# Designing a minibinder against a Corynebacterium XRE family transcriptional regulator

Target sequence: MMDTISAPRFRVRPGVLDHIMRTRRLQTEEQLAAALGTNVDRLGDMRAGAPVTARMALHIATLQGDGDFIAGYCEPIAA

Starting binder sequence: NEENDPPPMRFFQRSLLNLVITYLRSQGFPIDDEDIPVIRQIVADTVREDMEAGGDDVDALVVRIVERAIAYLRRAAQ

Predicted complex (target, then binder):
Amino acid sequence: MMDTISAPRFRVRPGVLDHIMRTRRLQTEEQLAAALGTNVDRLGDMRAGAPVTARMALHIATLQGDGDFIAGYCEPIAA
Amino acid sequence: NEENDPPPMRFFQRSLLNLVITYLRSQGFPIDDEDIPVIRQIVADTVREDMEAGGDDVDALVVRIVERAIAYLRRAAQ
Repeated sequence: MMDTISAPRFRVRPGVLDHIMRTRRLQTEEQLAAALGTNVDRLGDMRAGAPVTARMALHIATLQGDGDFIAGYCEPIAA
Repeated sequence: NEENDPPPMRFFQRSLLNLVITYLRSQGFPIDDEDIPVIRQIVADTVREDMEAGGDDVDALVVRIVERAIAYLRRAAQ
């Protein structure tokens, strides 16, 4: 519908989740899921390229302490 | 003014601004340097309004910012 704006969706770029594990010293998928405020099943979907919300993209930027580089962590999905 | 914001709020608003700009460019909106201060102000104002209303839905906040930024960009293109 031309009159509504779909909620922005993003895909986590390859390697970002593993980078978070290294920088945050997380050893398991359960620990990573907890740090992201999600669960292991959802985390697996994210690793496979499932869309994430802006909330998750901002959460990732917060964990990495680099809000200026959102595009380096997540890519927008074209509508 | 971002210089007067607390450090956590400044980080959040900066992250939000960059996310919004990244998204809008992906949707085909050209954003020039003169547009950035305007969109930054939209972010700051919308965040302030959301905090005053007790908002707890970041995705709804993002949608409101995107809607306002698009309205601005469409007016600027006329």

All structures and changes in binding described here are computed predictions, not measurements.

## Variant 1

How does S15→N/T22→I/Q27→Y, in the binder's first helix, compare with the starting design?

Result: It is disfavored by the calculation, so the start remains the running best. N15 settles against target G67 and Y27 against target A79. However, I22 keeps target A71 while losing P76, and binder F11 loses target A61. These losses may outweigh the gains.

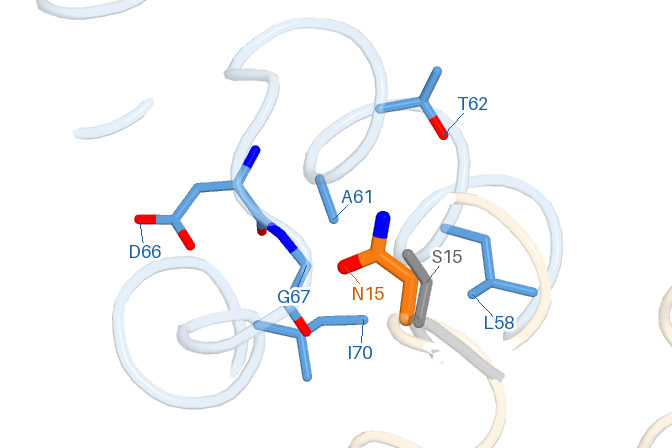
S15→N, with the old side chain gray, the new one orange, and target residues including A61 and G67 blue. Only one of the repeated predictions is pictured each time, with dashes for its possible hydrogen bonds; a bond that most other predictions lack is treated as absent in the text.

## Variant 2

What does F11→D/Y23→L do in the first helix?

Result: The calculation strongly disfavors it. The F11 ring lies across target A61, T62 and G65 through G67, whereas aspartate finds no lasting partner. L23 keeps target P8 and adds F10 and P76, so the likelier cost is trading the ring for a negative charge near target D66.

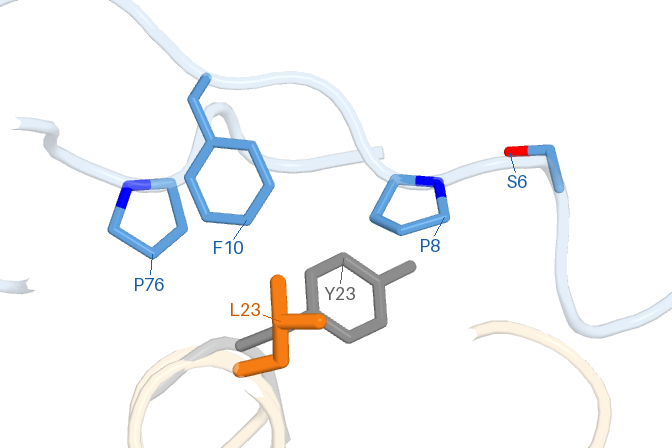
Y23→L beside target P8, F10 and P76.

## Variant 3

What about F11→N/Y23→L/S26→N?

Result: This too is strongly disfavored. Neutral N11 holds the target no better than aspartate, suggesting that the missing ring matters more than charge. L23 again reaches target P8, F10 and P76, N26 stays on target P76, and binder L19 loses target A54.

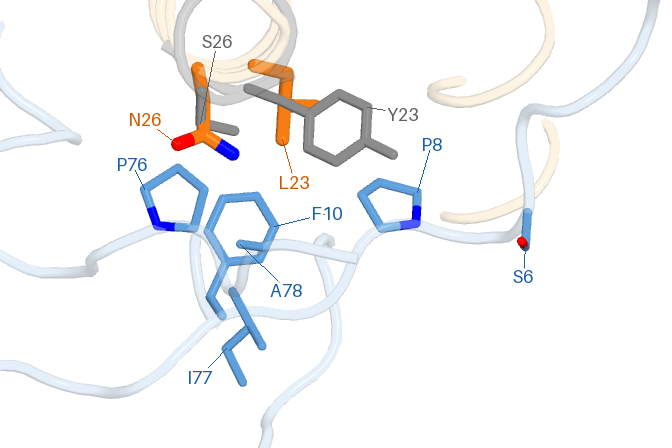
Y23→L/S26→N near target P8, F10 and P76.

## Variant 4

How does S15→K/N18→H, midway along the first helix, fare?

Result: The calculation disfavors the pair. K15 meets target A61 while binder F11 loses it, so the long lysine may compete with the ring. H18 hydrogen-bonds to the backbone of target D68 but lacks asparagine's bond to the G67 backbone.

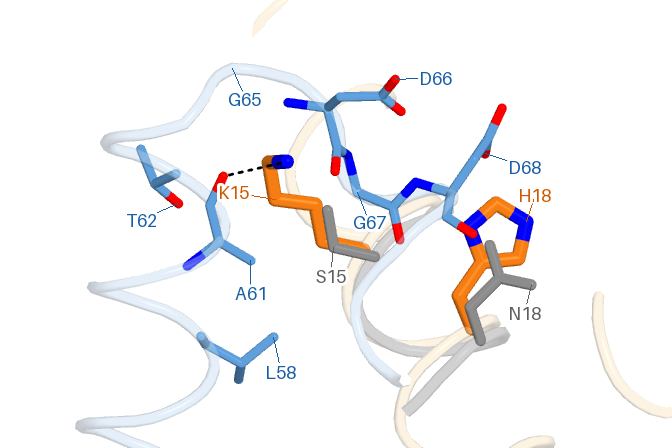
S15→K/N18→H with target A61, G67 and D68.

## Variant 5

What happens with V58→W/E67→Y in the third helix?

Result: The variant is strongly disfavored. W58 keeps target R55 and adds L58, while Y67 stays against target I5. Binder F11, however, loses target A61, G65 and D66. The added bulk may shift the first helix out of place.

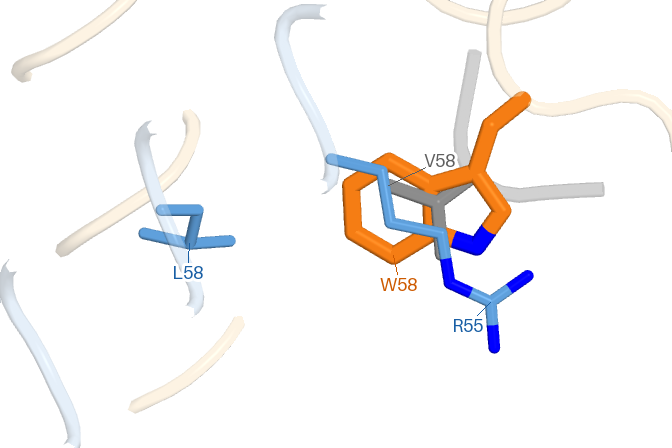
V58→W next to target R55 and L58.

## Variant 6

How is R14→Y/L19→V in the first helix judged?

Result: It is disfavored by the calculation. Y14 rests against target G67 but cannot replace arginine's salt bridge to target D68, and binder N18 also loses its hydrogen bond to that aspartate. The shorter V19 exchanges target A54 for F69. Losing the polar contacts to target D68 is a plausible cost.

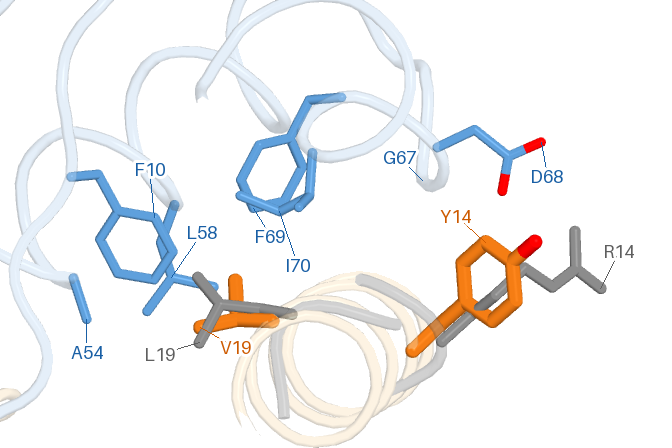
R14→Y/L19→V among target F10, A54, G67, D68 and F69.

## Variant 7

What follows from L16→H/D59→W, in the first and third helices?

Result: The calculation strongly disfavors it, and no reliable bound arrangement emerges. L16 only grazes target L58, but D59 touches target T53 and hydrogen-bonds to the backbone of A54 and R55. Aspartate suits the exposed amides at the start of a helix. Tryptophan may be too large there, though either swap could be responsible.

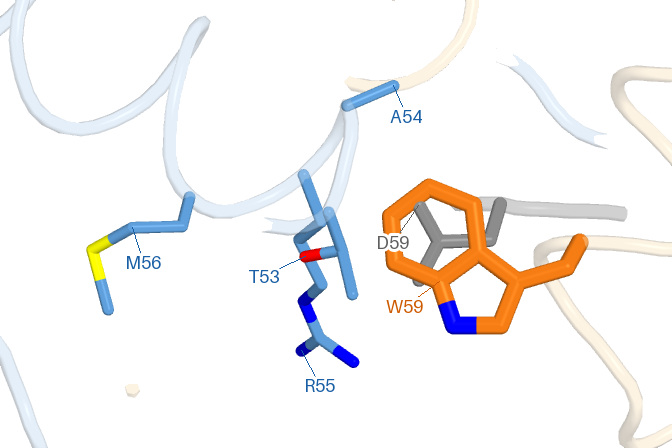
D59→W by target T53, A54 and R55.

## Variant 8

What comes of N18→F/V63→Y, adding a ring to each of those helices?

Result: The pair is disfavored. Y63 leaves target A7 for I5 and S6, bonding to the I5 backbone. F18 leans against target D68 but cannot make asparagine's hydrogen bonds to G67 and D68. This acidic spot probably prefers a polar partner.

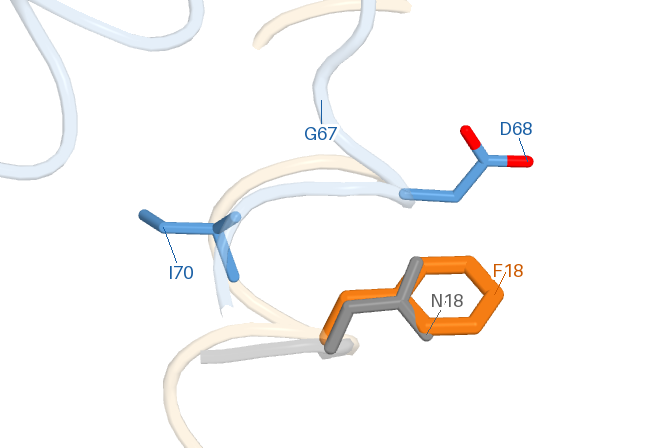
N18→F facing target G67, D68 and I70.

## Variant 9

How do the adjacent first-helix swaps S15→D/L16→R fare?

Result: They are strongly disfavored by the calculation, which cannot place the binder with confidence. S15 and L16 both skim target L58, and S15 also lies near target A61 and I70. Charges may be poorly tolerated beside this nonpolar surface.

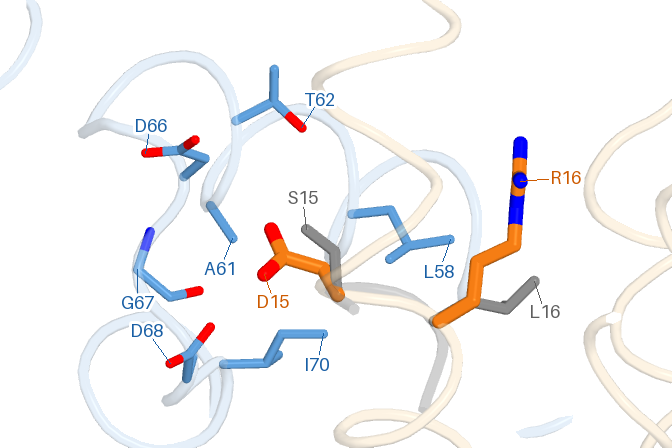
S15→D/L16→R near target L58, A61 and I70.

## Variant 10

What is the effect of T22→M/Y23→W, late in the first helix?

Result: The calculation favors it, and it becomes the running best. M22 retains target A71 and P76 and adds F10. W23 keeps target P8 and gains F10 and P76. The larger hydrophobic side chains appear to cover this patch of phenylalanine and prolines more fully, although their separate shares are unknown.

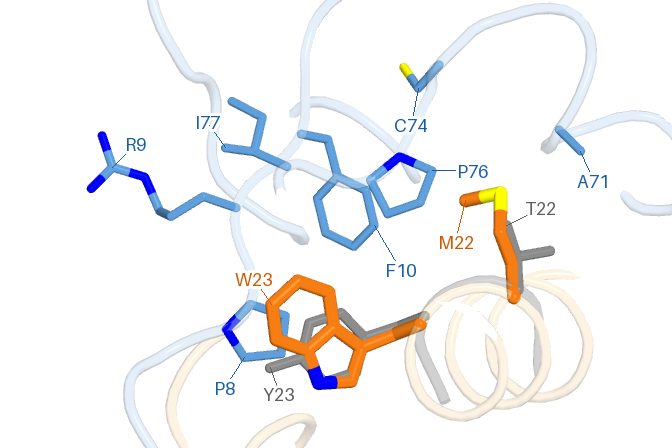
T22→M/Y23→W with target P8, F10, A71 and P76.

## Variant 11

With M22 and W23 carried forward, what does S15→A/N18→R do?

Result: The calculation is indifferent, and the running best stands. A15 touches target G67. R18 replaces asparagine's hydrogen bonds with a salt bridge to target D68, while binder R14 sits less closely against that residue. The exchange seems roughly even.

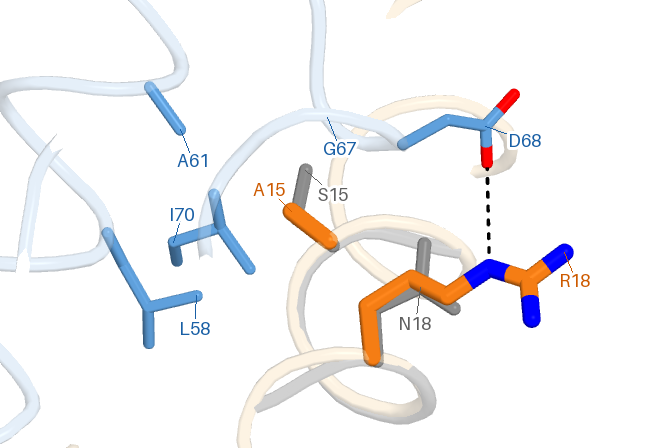
S15→A/N18→R beside target G67 and D68.

## Variant 12

How does R14→K/L19→F/R74→H, spanning the first and third helices, compare?

Result: It is strongly disfavored, with no dependable model of the complex. In the running best, L19 nestles among target F10, A54, L58 and I70, R14 pairs with target D68, and R74 merely brushes target M2. A rigid ring may fit poorly at binder position 19, but there are no new contacts to check this against.

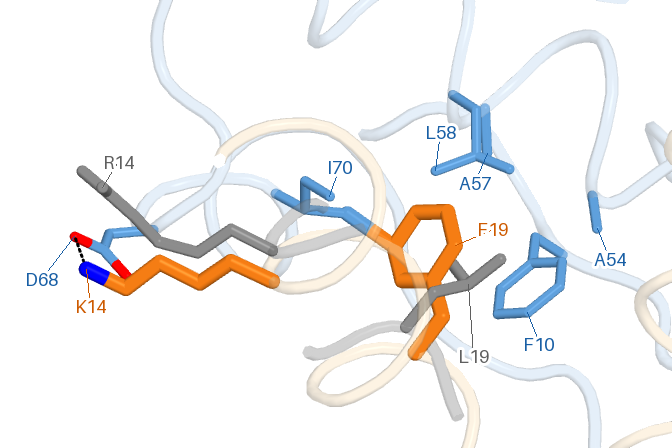
R14→K/L19→F among target F10, A54, L58, D68 and I70.

## Variant 13

What about L19→W/W23→V/V66→E in the same two helices?

Result: The calculation disfavors it. W19 is accommodated, gaining target T53 and A57 but losing L58. V23 keeps target F10 and gains A7 while giving up P8 and P76, and E66 has no stable contact. Binder M22 and S26 also lose target P76, so uncovering that proline may be part of the cost.

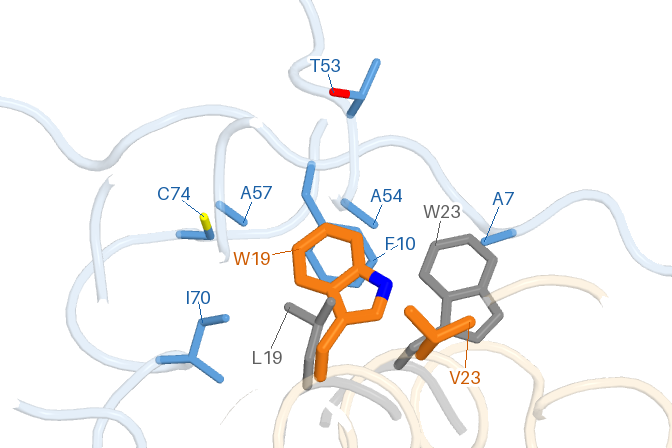
L19→W/W23→V with target A7, F10, T53 and A57.

## Variant 14

What does P8→A/L16→A do in the binder's first helix?

Result: It is favored by the calculation and becomes the running best. The swapped residues' own contacts do not explain why: position 8 has no lasting partner either way, and position 16 still only grazes target L58. Elsewhere, binder F12 gains target L58, L19 gains target A57, and D59 hydrogen-bonds to target T53. Small, helix-friendly alanines may let the binder seat more closely.

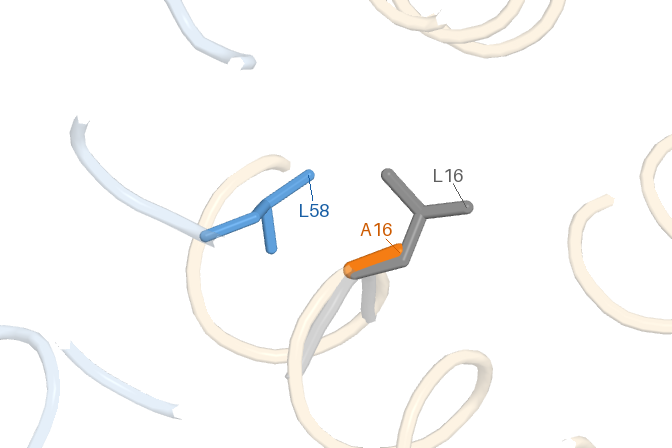
L16→A next to target L58.

## Variant 15

With both alanines kept, how does W23→Y/D59→V/V66→M fare?

Result: It is neither favored nor disfavored, and is set aside. Y23 covers target P8 and F10, as tryptophan now does, plus P76. V59 still touches target T53 but loses aspartate's hydrogen bonds, while M66 makes fuller contact with target I5 and P8. Added nonpolar contact may offset the lost bonds.

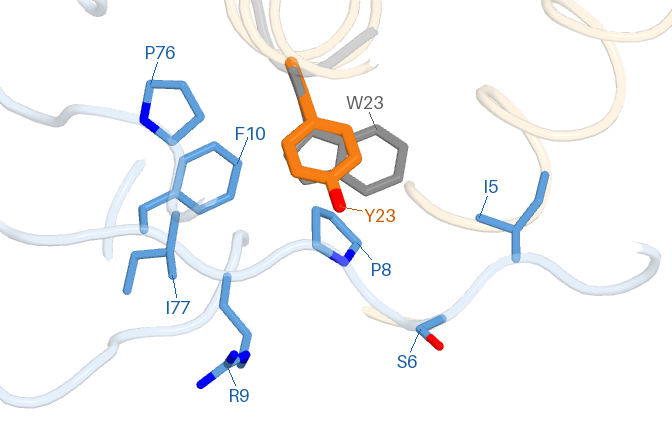
W23→Y near target P8, F10 and P76.

## Variant 16

What happens with N18→R/D59→N, which alters the charge of both contacting helices?

Result: The calculation has no clear preference, leaving the running best unchanged. R18 again forms a salt bridge to target D68 as binder R14 eases away. N59 keeps the bonds to the backbone of target A54 and R55, though not the one to T53, suggesting that a negative charge is dispensable here.

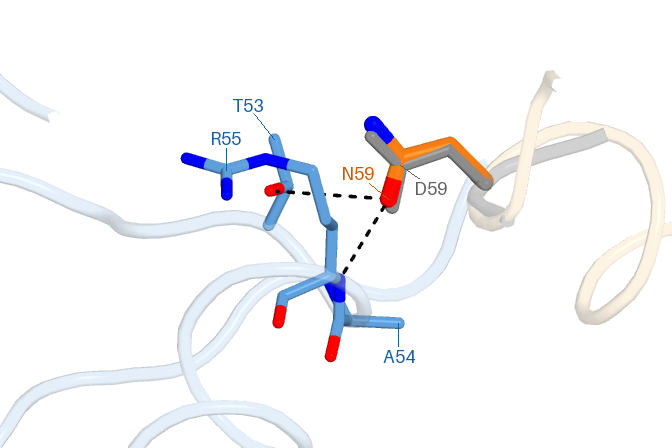
D59→N by target T53, A54 and R55.

## Variant 17

How is N18→R/I70→R judged?

Result: It comes out about level and is not carried forward. R18 lies against target D68, this time without a salt bridge, and lacks asparagine's hydrogen bonds. In the third helix, R70 meets target I5, which isoleucine only brushes. These changes may be small or may cancel.

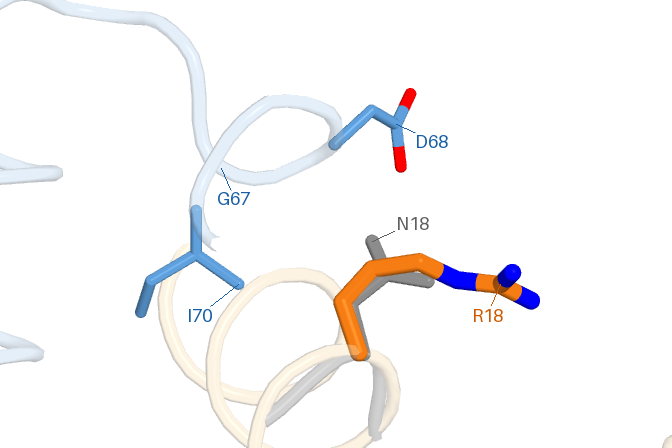
N18→R facing target G67, D68 and I70.

## Variant 18

What comes of R14→N/N18→K/Q27→S along the first helix?

Result: The calculation favors it, making it the running best. The partners of target D68 trade roles, with N14 supplying the hydrogen bond and K18 the salt bridge. S27 bonds to the backbone of target A79, and binder W23 gains contact with A79 and a bond to the target's I77 backbone. The smaller serine may let the target's tail approach, though no swap is tested alone.

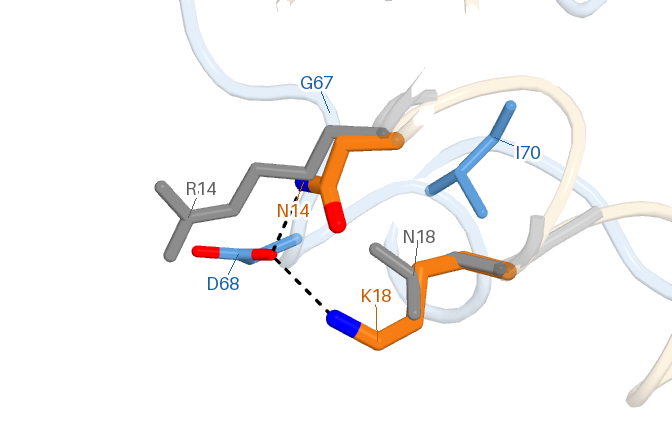
R14→N/N18→K beside target G67, D68 and I70.

## Which design is best overall?

Variant 18 is best, and the calculation strongly favors it over the start. It carries P8→A/R14→N/L16→A/N18→K/T22→M/Y23→W/Q27→S.

Final sequence: NEENDPPAMRFFQNSALKLVIMWLRSSGFPIDDEDIPVIRQIVADTVREDMEAGGDDVDALVVRIVERAIAYLRRAAQ

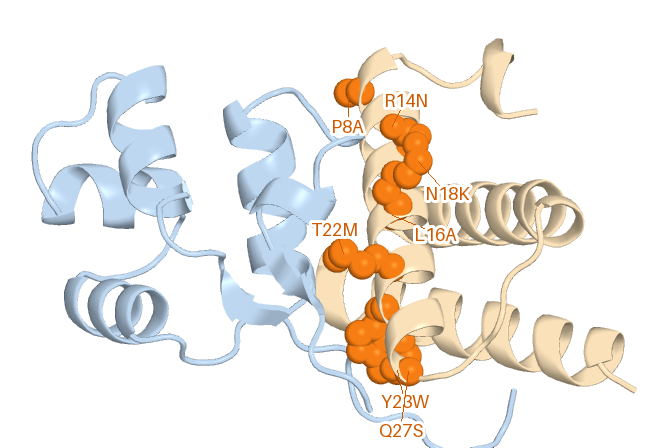
The final complex, with the target pale blue, the binder pale orange, and side chains that differ from the start as orange spheres.

## What does this target want from a binder?

Every variant combines swaps, so advice on single positions is an inference. The predictions favor a hydrophobic face on the binder's first helix. It has phenylalanine at 11 over target A61, T62 and G65 through G67, and leucine at 19 among target F10, A54, A57, L58 and I70. Methionine at 22 and an aromatic ring at 23 together cover target P8, F10 and P76.

Around that face, they favor a hydrogen bond and a salt bridge to target D68 from binder positions 14 and 18, along with small residues at 15, 16 and 27. In the third helix, aspartate or asparagine at 59 suits the backbone of target A54 and R55, though valine is tolerated alongside other swaps.

The predictions weigh against designs that remove the binder's F11 ring, crowd it with bulky swaps, replace L19, put charges at 15 and 16, or place rings at 14, 18 or 59.